# Substitutions in a minibinder directed at a Rotaria socialis TIR domain

The site on this TIR domain-containing protein from Rotaria socialis mixes nonpolar side chains with charged residues and exposed loop backbone. A binder must cover the greasy surface without stripping polar groups of water and leaving them unpaired.

Target sequence: MMSYEPGNQSFVHDVYEELKKEHIPVSKNKPLGDMNTFSKRAAEITNSLAICVIMTQAYQASELAEKELGFAHKEKIPLIPCLLTPDWKPTGWLALLTANLEQIVFQSSDPMSRAESMNELVNHIRVTILRVPAFQFPGKTTPFKSHI

Starting minibinder, 83 residues: SLRAFLRRLLSALENATASSSRRVARRADRELRRVIREIHRDHPSDESRAAFYASQGITTRQFNGYEFRISSLIREYRRRRRQ

Folding the sequences together gives this model.
């Protein structure tokens, strides 16, 4: 699941395309402030394997983002922070929720650096999901081989 | 049951040898895609699919986890066109 404000829909589309190209199953979801009810949004969060958080000043300023990410954290859904601007860092509630998480930083102008950051994001999504104990089914843990 | 099917696919992929891994991956991909199509055909809404998963003894999130893990192994083995 992707948690993002509407202004970043183009970037999120690029992430979806890369996930499809890498054959990672993903359901597209709507940005913050769409027509979805909160109960439907809460179900999307609860059913998610991980939540990729697109961190911008606009995202941090959103009360809806704070509520959504706070709920995801309370439900122990893994968070994957993405910084789209390397010169900005989160503060307040967003910094607190992401303080001990590895962040994927995107350079804004270099196509090669962007491609490297996108590959790093996709690999981090894969590793994060495979490590989550909640996917350990009753009776046994079956770890995914991580030799990539 | 759905849980048994998913566990069987995952086990087959995890136990595949280097020489059999592509063949096992192609079969698992076909079987998984067929079952997913049948589930979506018979249970087109998110709510009816969640109820179906519960009747099979798994949560929606557990199904998503199985799909992801199985798909990840399929992708890995199918990308290995050479040793």
């Amino acid at each position: 699941m992707m948690s993002y404000e509407p202004g970043n829909q183009s970037f999120v589309h690029d992430v979806y395309e890369e996930l499809k190209k890498e054959h990672i199953p993903v359901s597209k979801n709507k940005p913050l402030g769409d027509m979805n009810t909160f109960s439907k949004r809460a179900a999307e969060i609860t059913n998610s394997l991980a939540i990729c958080v697109i961190m911008t000043q606009a995202y941090q300023a959103s009360e809806l983002a704070e509520k959504e990410l706070g709920f995801a954290h309370k439900e122990k859904i893994p968070l994957i922070p993405c910084l789209l601007t390397p010169d900005w860092k989160p503060t307040g509630w967003l910094a607190l929720l992401t303080a001990n998480l590895e962040q994927i930083v995107f350079q804004s102008s270099d196509p090669m650096s962007r491609a490297e950051s996108m590959n790093e994001l996709v690999n981090h999504i894969r590793v994060t999901i495979l490590r989550v104990p909640a996917f350990q089914f009753p009776g046994k843990t079956t770890p995914f081989k991580s030799h990539i | 049951s759905l849980r048994a099917f998913l566990r069987r696919l995952l086990s087959a992929l995890e136990n595949a040898t280097a020489s059999s891994s592509r063949r096992v991956a192609r079969r698992a991909d076909r079987e998984l895609r067929r079952v997913i199509r049948e589930i979506h055909r018979d249970h087109p809404s998110d709510e009816s699919r969640a109820a179906f998963y519960a009747s099979q003894g798994i949560t929606t999130r557990q199904f998503n986890g199985y799909e992801f893990r199985i798909s990840s192994l399929i992708r890995e083995y199918r990308r290995r066109r050479r040793q």

All structures are computed, so every effect on binding is a prediction rather than a measurement. Each trial makes substitutions in the parent sequence, the best binder up to that point.

## Trial 1

With E67R/F68Y/S71P, predicted binding is reduced. In binder helix 4, F68 lies against target I24, P25, L49, R126, I129 and L130, while E67 meets target P25. The variant cannot be placed reliably. A hydroxyl in this largely nonpolar patch, a charge reversal or a helix-disrupting proline could each be responsible.

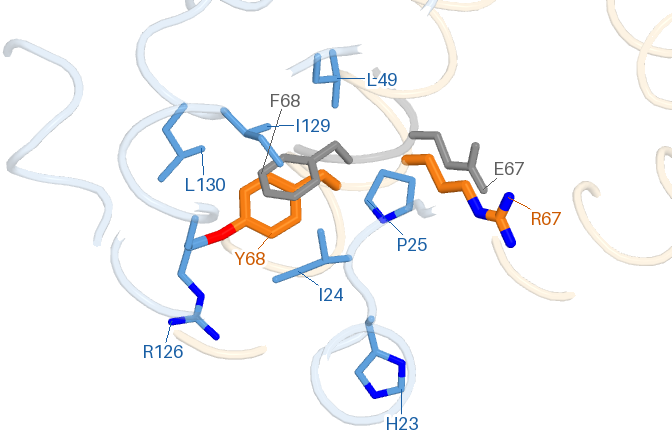
F68Y and E67R near target P25, L49 and L130, with old side chains gray, new ones orange and target residues blue. Dashes in these pictures mark polar contacts in a single prediction; a bond that most other predictions lack is treated as absent in the text.

## Trial 2

R7Y/R75D/Y77D is predicted to diminish binding. Binder R75 forms a salt bridge with target E22 and a hydrogen bond to its backbone, whereas R7 and Y77 make little or no contact. No dependable pose emerges, but aspartate at 75 would plausibly replace attraction with repulsion.

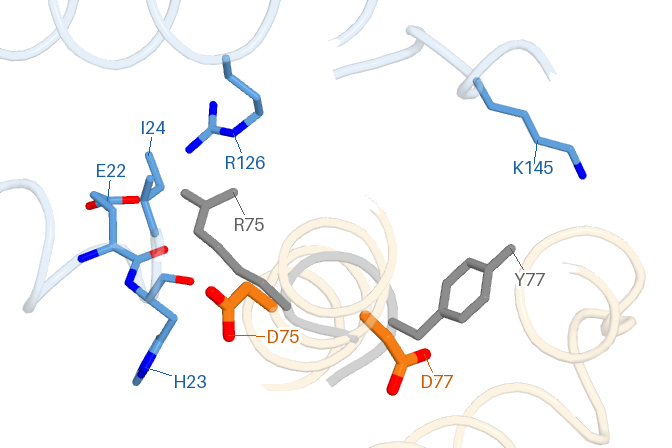
R75D and Y77D, overlaid on the parent pose, with target E22, H23 and R126.

## Trial 3

The predicted effect of R3A/N64F/E76R is negative. Binder N64 hydrogen-bonds to the backbone of target N47 and rests on target L49; the other two positions are peripheral. A phenyl ring cannot supply that bond, although the variant's uncertain placement leaves the cause open.

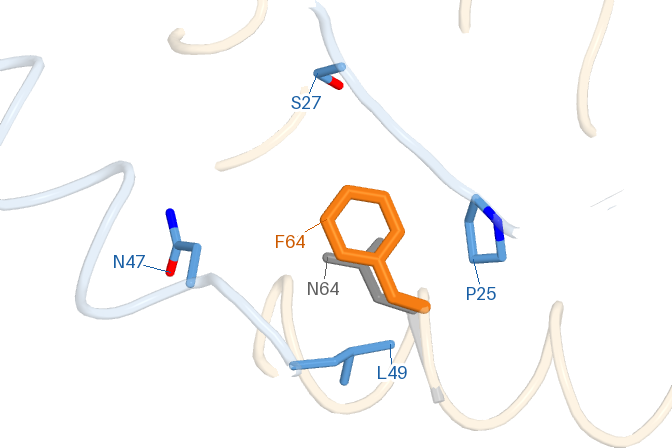
N64F with target P25, S27, N47 and L49.

## Trial 4

R3N/F68Y/R69K reduces predicted binding. In the parent sequence, F68 and R69 both touch target L130, and R3 has no stable partner. The variant's contacts are unresolved. Since both F68Y variants fare poorly, the added hydroxyl is a reasonable suspect, though it is never tested alone.

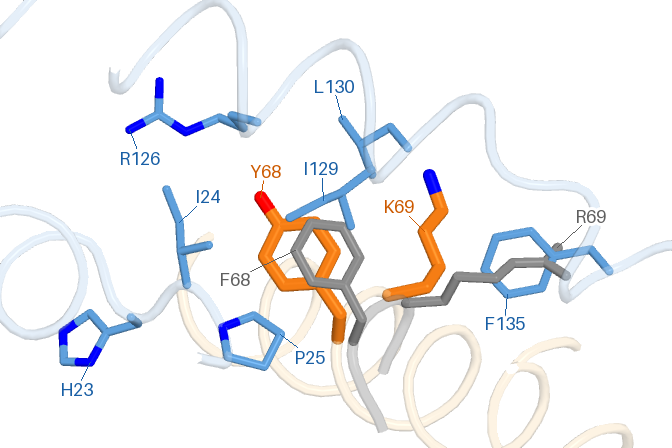
F68Y and R69K with target P25, I129 and L130.

## Trial 5

S1G/G65I/R69K is predicted to boost binding and becomes the parent sequence. Binder I65 reaches target V132, adding nonpolar surface that glycine lacks. K69 keeps the contact with target L130, adds target A134 and donates hydrogen bonds to the backbone of target L130 and V132. Residue 1 stays off the interface.

The binder also shifts: R61 gains a hydrogen bond to the backbone of target L49 and a contact with target I77, while T60 and N64 loosen from target N47. Both helix 4 substitutions plausibly help, but their contributions are not separated.

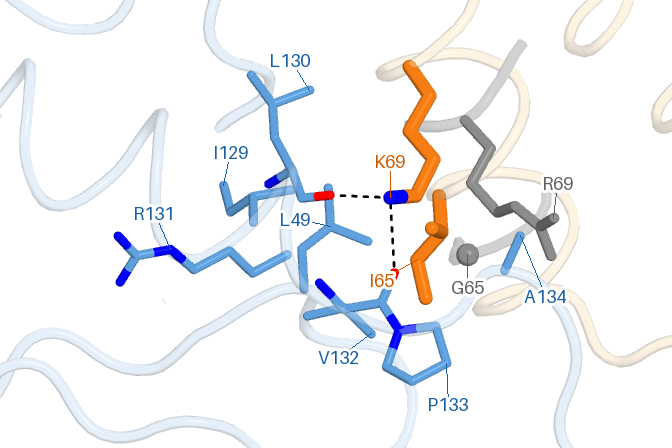
R69K and G65I with target L130, V132 and A134.

## Trial 6

Predicted binding is sharply reduced by R7L/F68K/K69L. No reliable complex is obtained. Lysine at 68 would bring charge into the nonpolar patch, and leucine at 69 cannot make the side-chain hydrogen bonds to the target backbone. The contact between binder R7 and target F135 may also suffer.

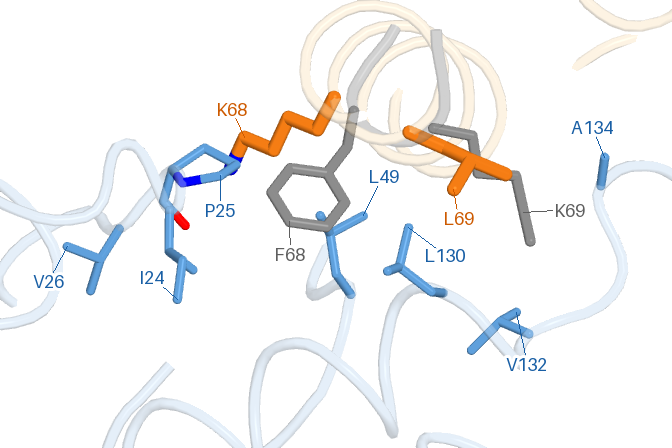
K69L and F68K, overlaid on the parent pose, with target I24, L49, L130 and V132.

## Trial 7

I58M/R61Y has a negative predicted effect. Binder R61 hydrogen-bonds to the backbone of target S48 and L49; Y61 instead lies against target P25, V26 and S27 in a shifted pose. Binder I65 and Y66 lose their packing, and M58 makes no lasting contact. New contacts elsewhere apparently fail to compensate, suggesting that arginine holds the helix in register.

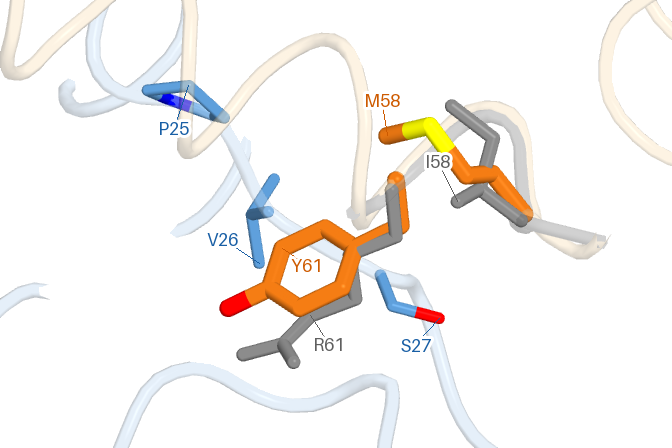
R61Y and I58M, with the old binder overlaid on the new pose, and target P25, V26 and S27.

## Trial 8

With S72H, predicted binding is improved, and the substitution is carried forward. Serine only grazes target L130, whereas histidine packs against it. This lone substitution accounts for the gain, probably because the ring covers more of the leucine.

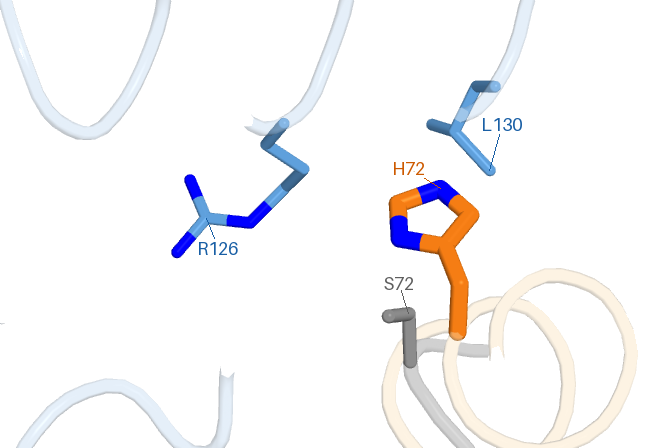
S72H with target R126 and L130.

## Trial 9

R7Q/K69R is predicted to diminish binding greatly. Binder R69 only brushes the target, losing lysine's hydrogen bonds to the backbone of target L130 and V132. Residue 7 trades target F135 for F137, and binder F68 loses target R126. Charge alone seems insufficient at 69, where a compact ammonium group may fit the carbonyls better than a broad guanidinium.

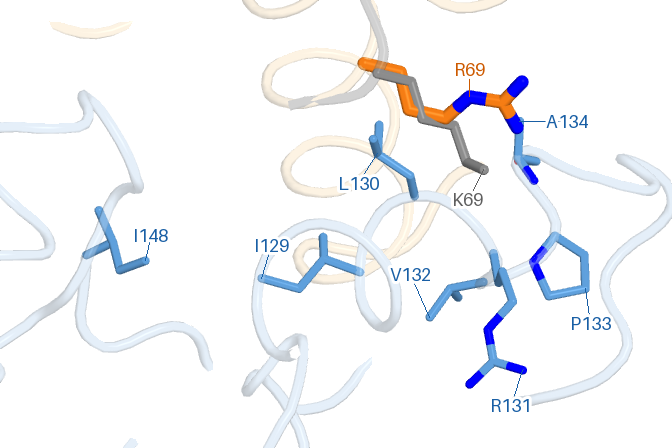
K69R with target L130, V132, P133 and A134.

## Trial 10

For R61H/Q62R/F68Q, the predicted effect is strongly negative. The variant has no well-defined pose. Histidine probably cannot reach the target backbone as R61 does, and glutamine offers a polar amide where F68 covers nonpolar surface. Binder Q62 has only a glancing contact, with target A134, to lose.

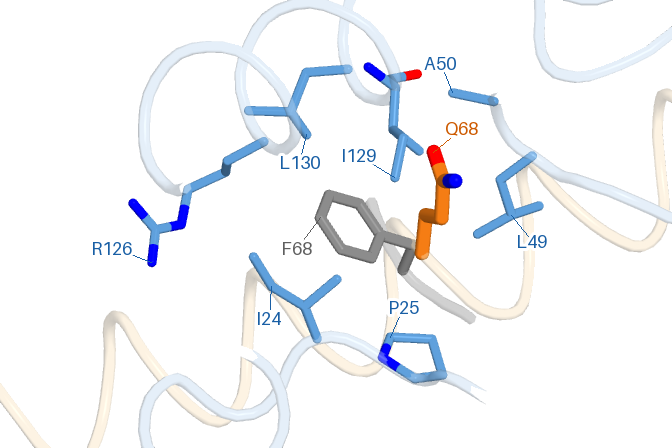
F68Q, overlaid on the parent pose, with target I24, P25, L49 and I129.

## Trial 11

R3M/E14D markedly reduces predicted binding. Binder R3 only skims target F137 and P138, E14 has no steady partner, and the variant cannot be positioned with confidence. These contacts do not explain so large a loss.

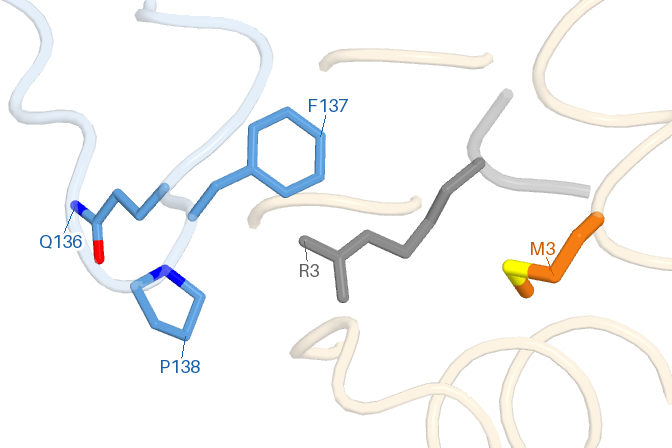
R3M, overlaid on the parent pose, with target Q136, F137 and P138.

## Trial 12

After R7Q/S71D/H72Y, predicted binding is essentially unchanged, and the parent sequence stays. Binder Q7 keeps target F135 and adds F137, Y72 keeps target L130 and adds R126, and D71 remains free. Extra contacts thus bring no evident benefit. The tolerance of R7Q here points toward K69R as the liability in trial 9.

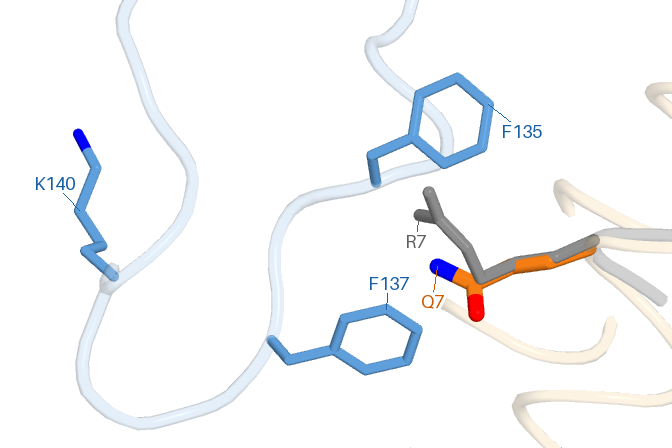
R7Q with target F135, F137 and K140.

## Trial 13

R7Q/R61F/R75W has a large negative predicted effect. Binder F61 touches target N47 and L49 but lacks arginine's hydrogen bonds. The pose moves, Q7 disengages, and Y66 leaves target A134 and F135. W75 extends from target H23 to E22 and R126, apparently without offsetting these losses. Replacing R61 is again a likely cause.

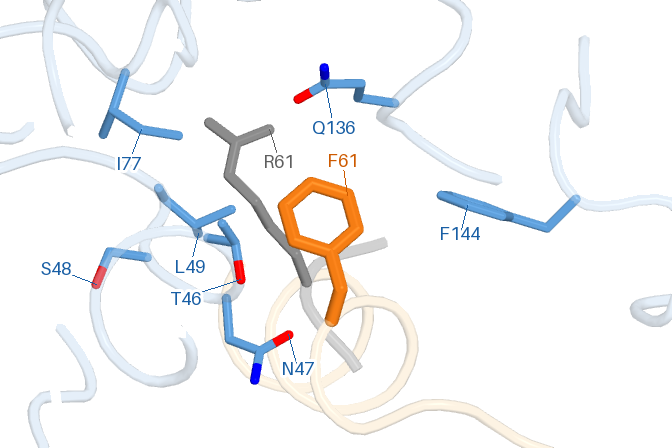
R61F with target N47, S48, L49 and I77.

## Trial 14

The predicted effect of T60V/E67K is positive, and both substitutions join the parent sequence. Binder V60 settles against target N47, which threonine scarcely reaches, although Y66 loses target F135. Neither residue at 67 makes a stable contact. Closer packing or altered overall charge may contribute.

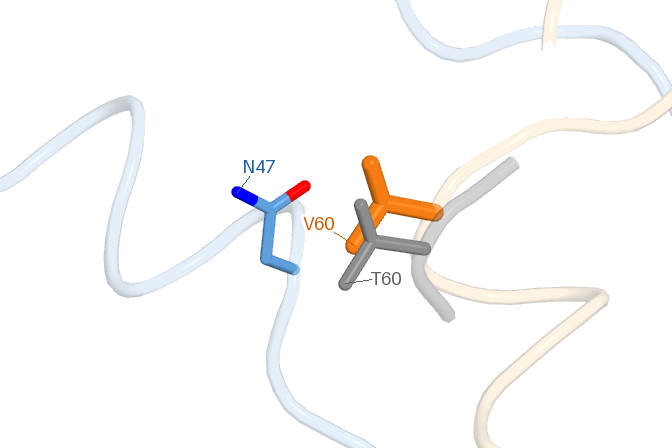
T60V with target N47.

## Trial 15

R7N/S19R leaves predicted binding about the same and is not retained. Neither position engages the target steadily before or after substitution, consistent with the neutral result.

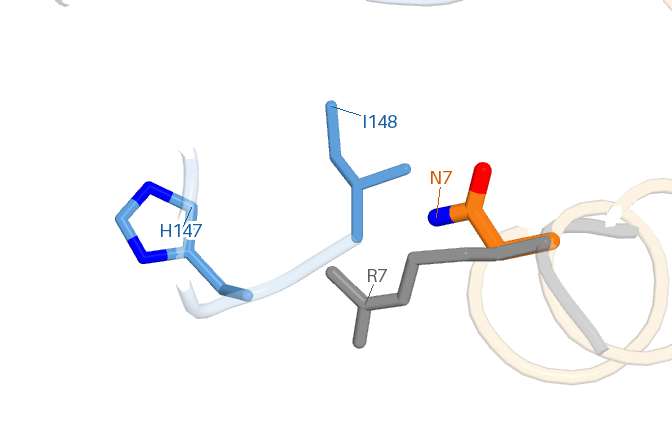
R7N with target H147 and I148.

## Trial 16

R7N/S21Q/N64G improves predicted binding and gives the new parent sequence. Binder N7 lightly touches target F135 and F137, residue 21 stays clear, and G64, like asparagine, merely grazes target L49. Elsewhere, binder R3 and Y66 gain packing against target F135. The benefit may therefore be indirect and cannot be assigned to one substitution.

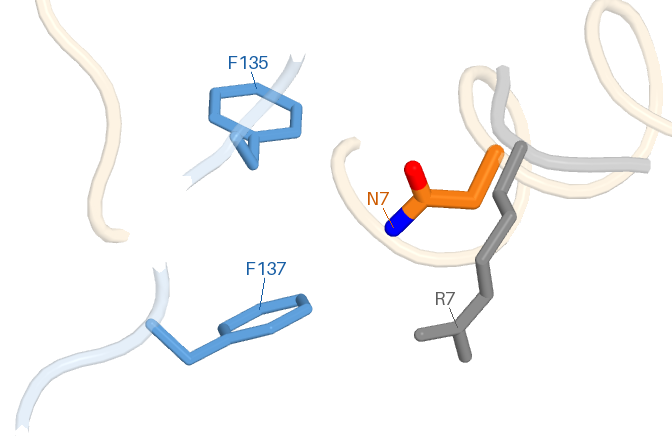
R7N with target F135 and F137.

## Trial 17

With R22E/I58L, the predicted effect is neutral, so the parent sequence is kept. Both positions lack persistent target contacts in either form, which may explain why even a charge reversal is tolerated.

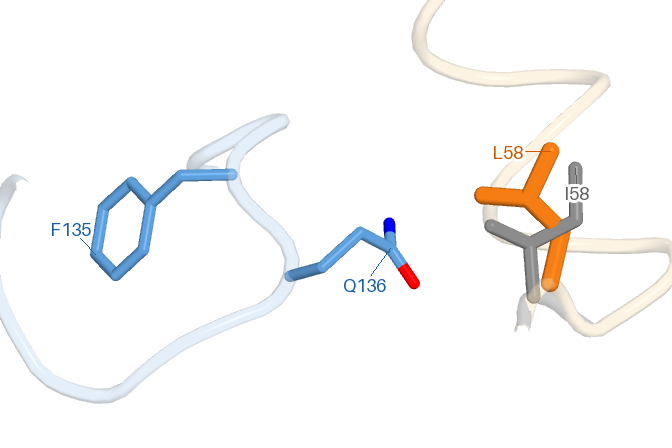
I58L with target F135 and Q136.

## Resulting design and site preferences

The best design comes from trial 16 and carries S1G/R7N/S21Q/T60V/N64G/G65I/E67K/R69K/S72H. Its predicted binding is greatly improved over the start, and its interface is modeled with confidence.

Final sequence: GLRAFLNRLLSALENATASSQRRVARRADRELRRVIREIHRDHPSDESRAAFYASQGITVRQFGIYKFKISHLIREYRRRRRQ

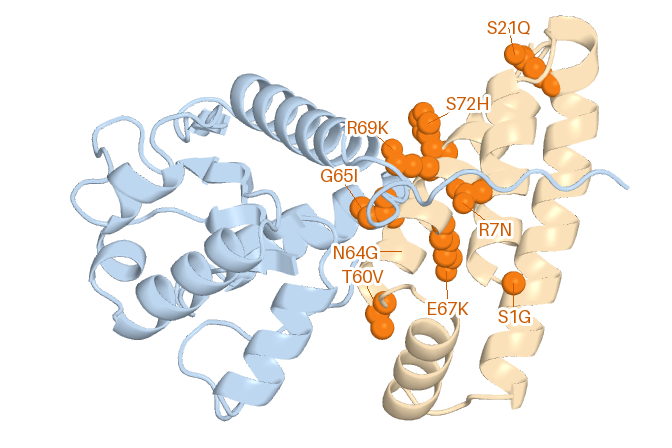
The final complex, with the target pale blue, the binder pale orange and side chains that differ from the start as orange spheres.

The predictions favor a binder whose helix 4 presents a nonpolar center and two hydrogen-bond donors to the target backbone. Binder F68 covers the patch around target I24, P25, L49, I129 and L130, with aliphatic I65 against target L49 and V132. Arginine at 61 bonds to target S48 and L49, and lysine at 69 to target L130 and V132.

Around this core, the models favor a ring at 72 over target L130 and accommodate valine at 60 against target N47. Binder Y66 packs against target A134 and F135 and bonds to the latter's backbone, while binder R3 meets target F135 and F137, and R75 meets target H23.

The predictions disfavor polar or charged replacements for F68, including tyrosine, as well as aromatic residues at 61 and arginine or leucine at 69. Proline within helix 4 and aspartate at 75 also appear best avoided. Most of these preferences are inferred from combined substitutions; only S72H is tested alone.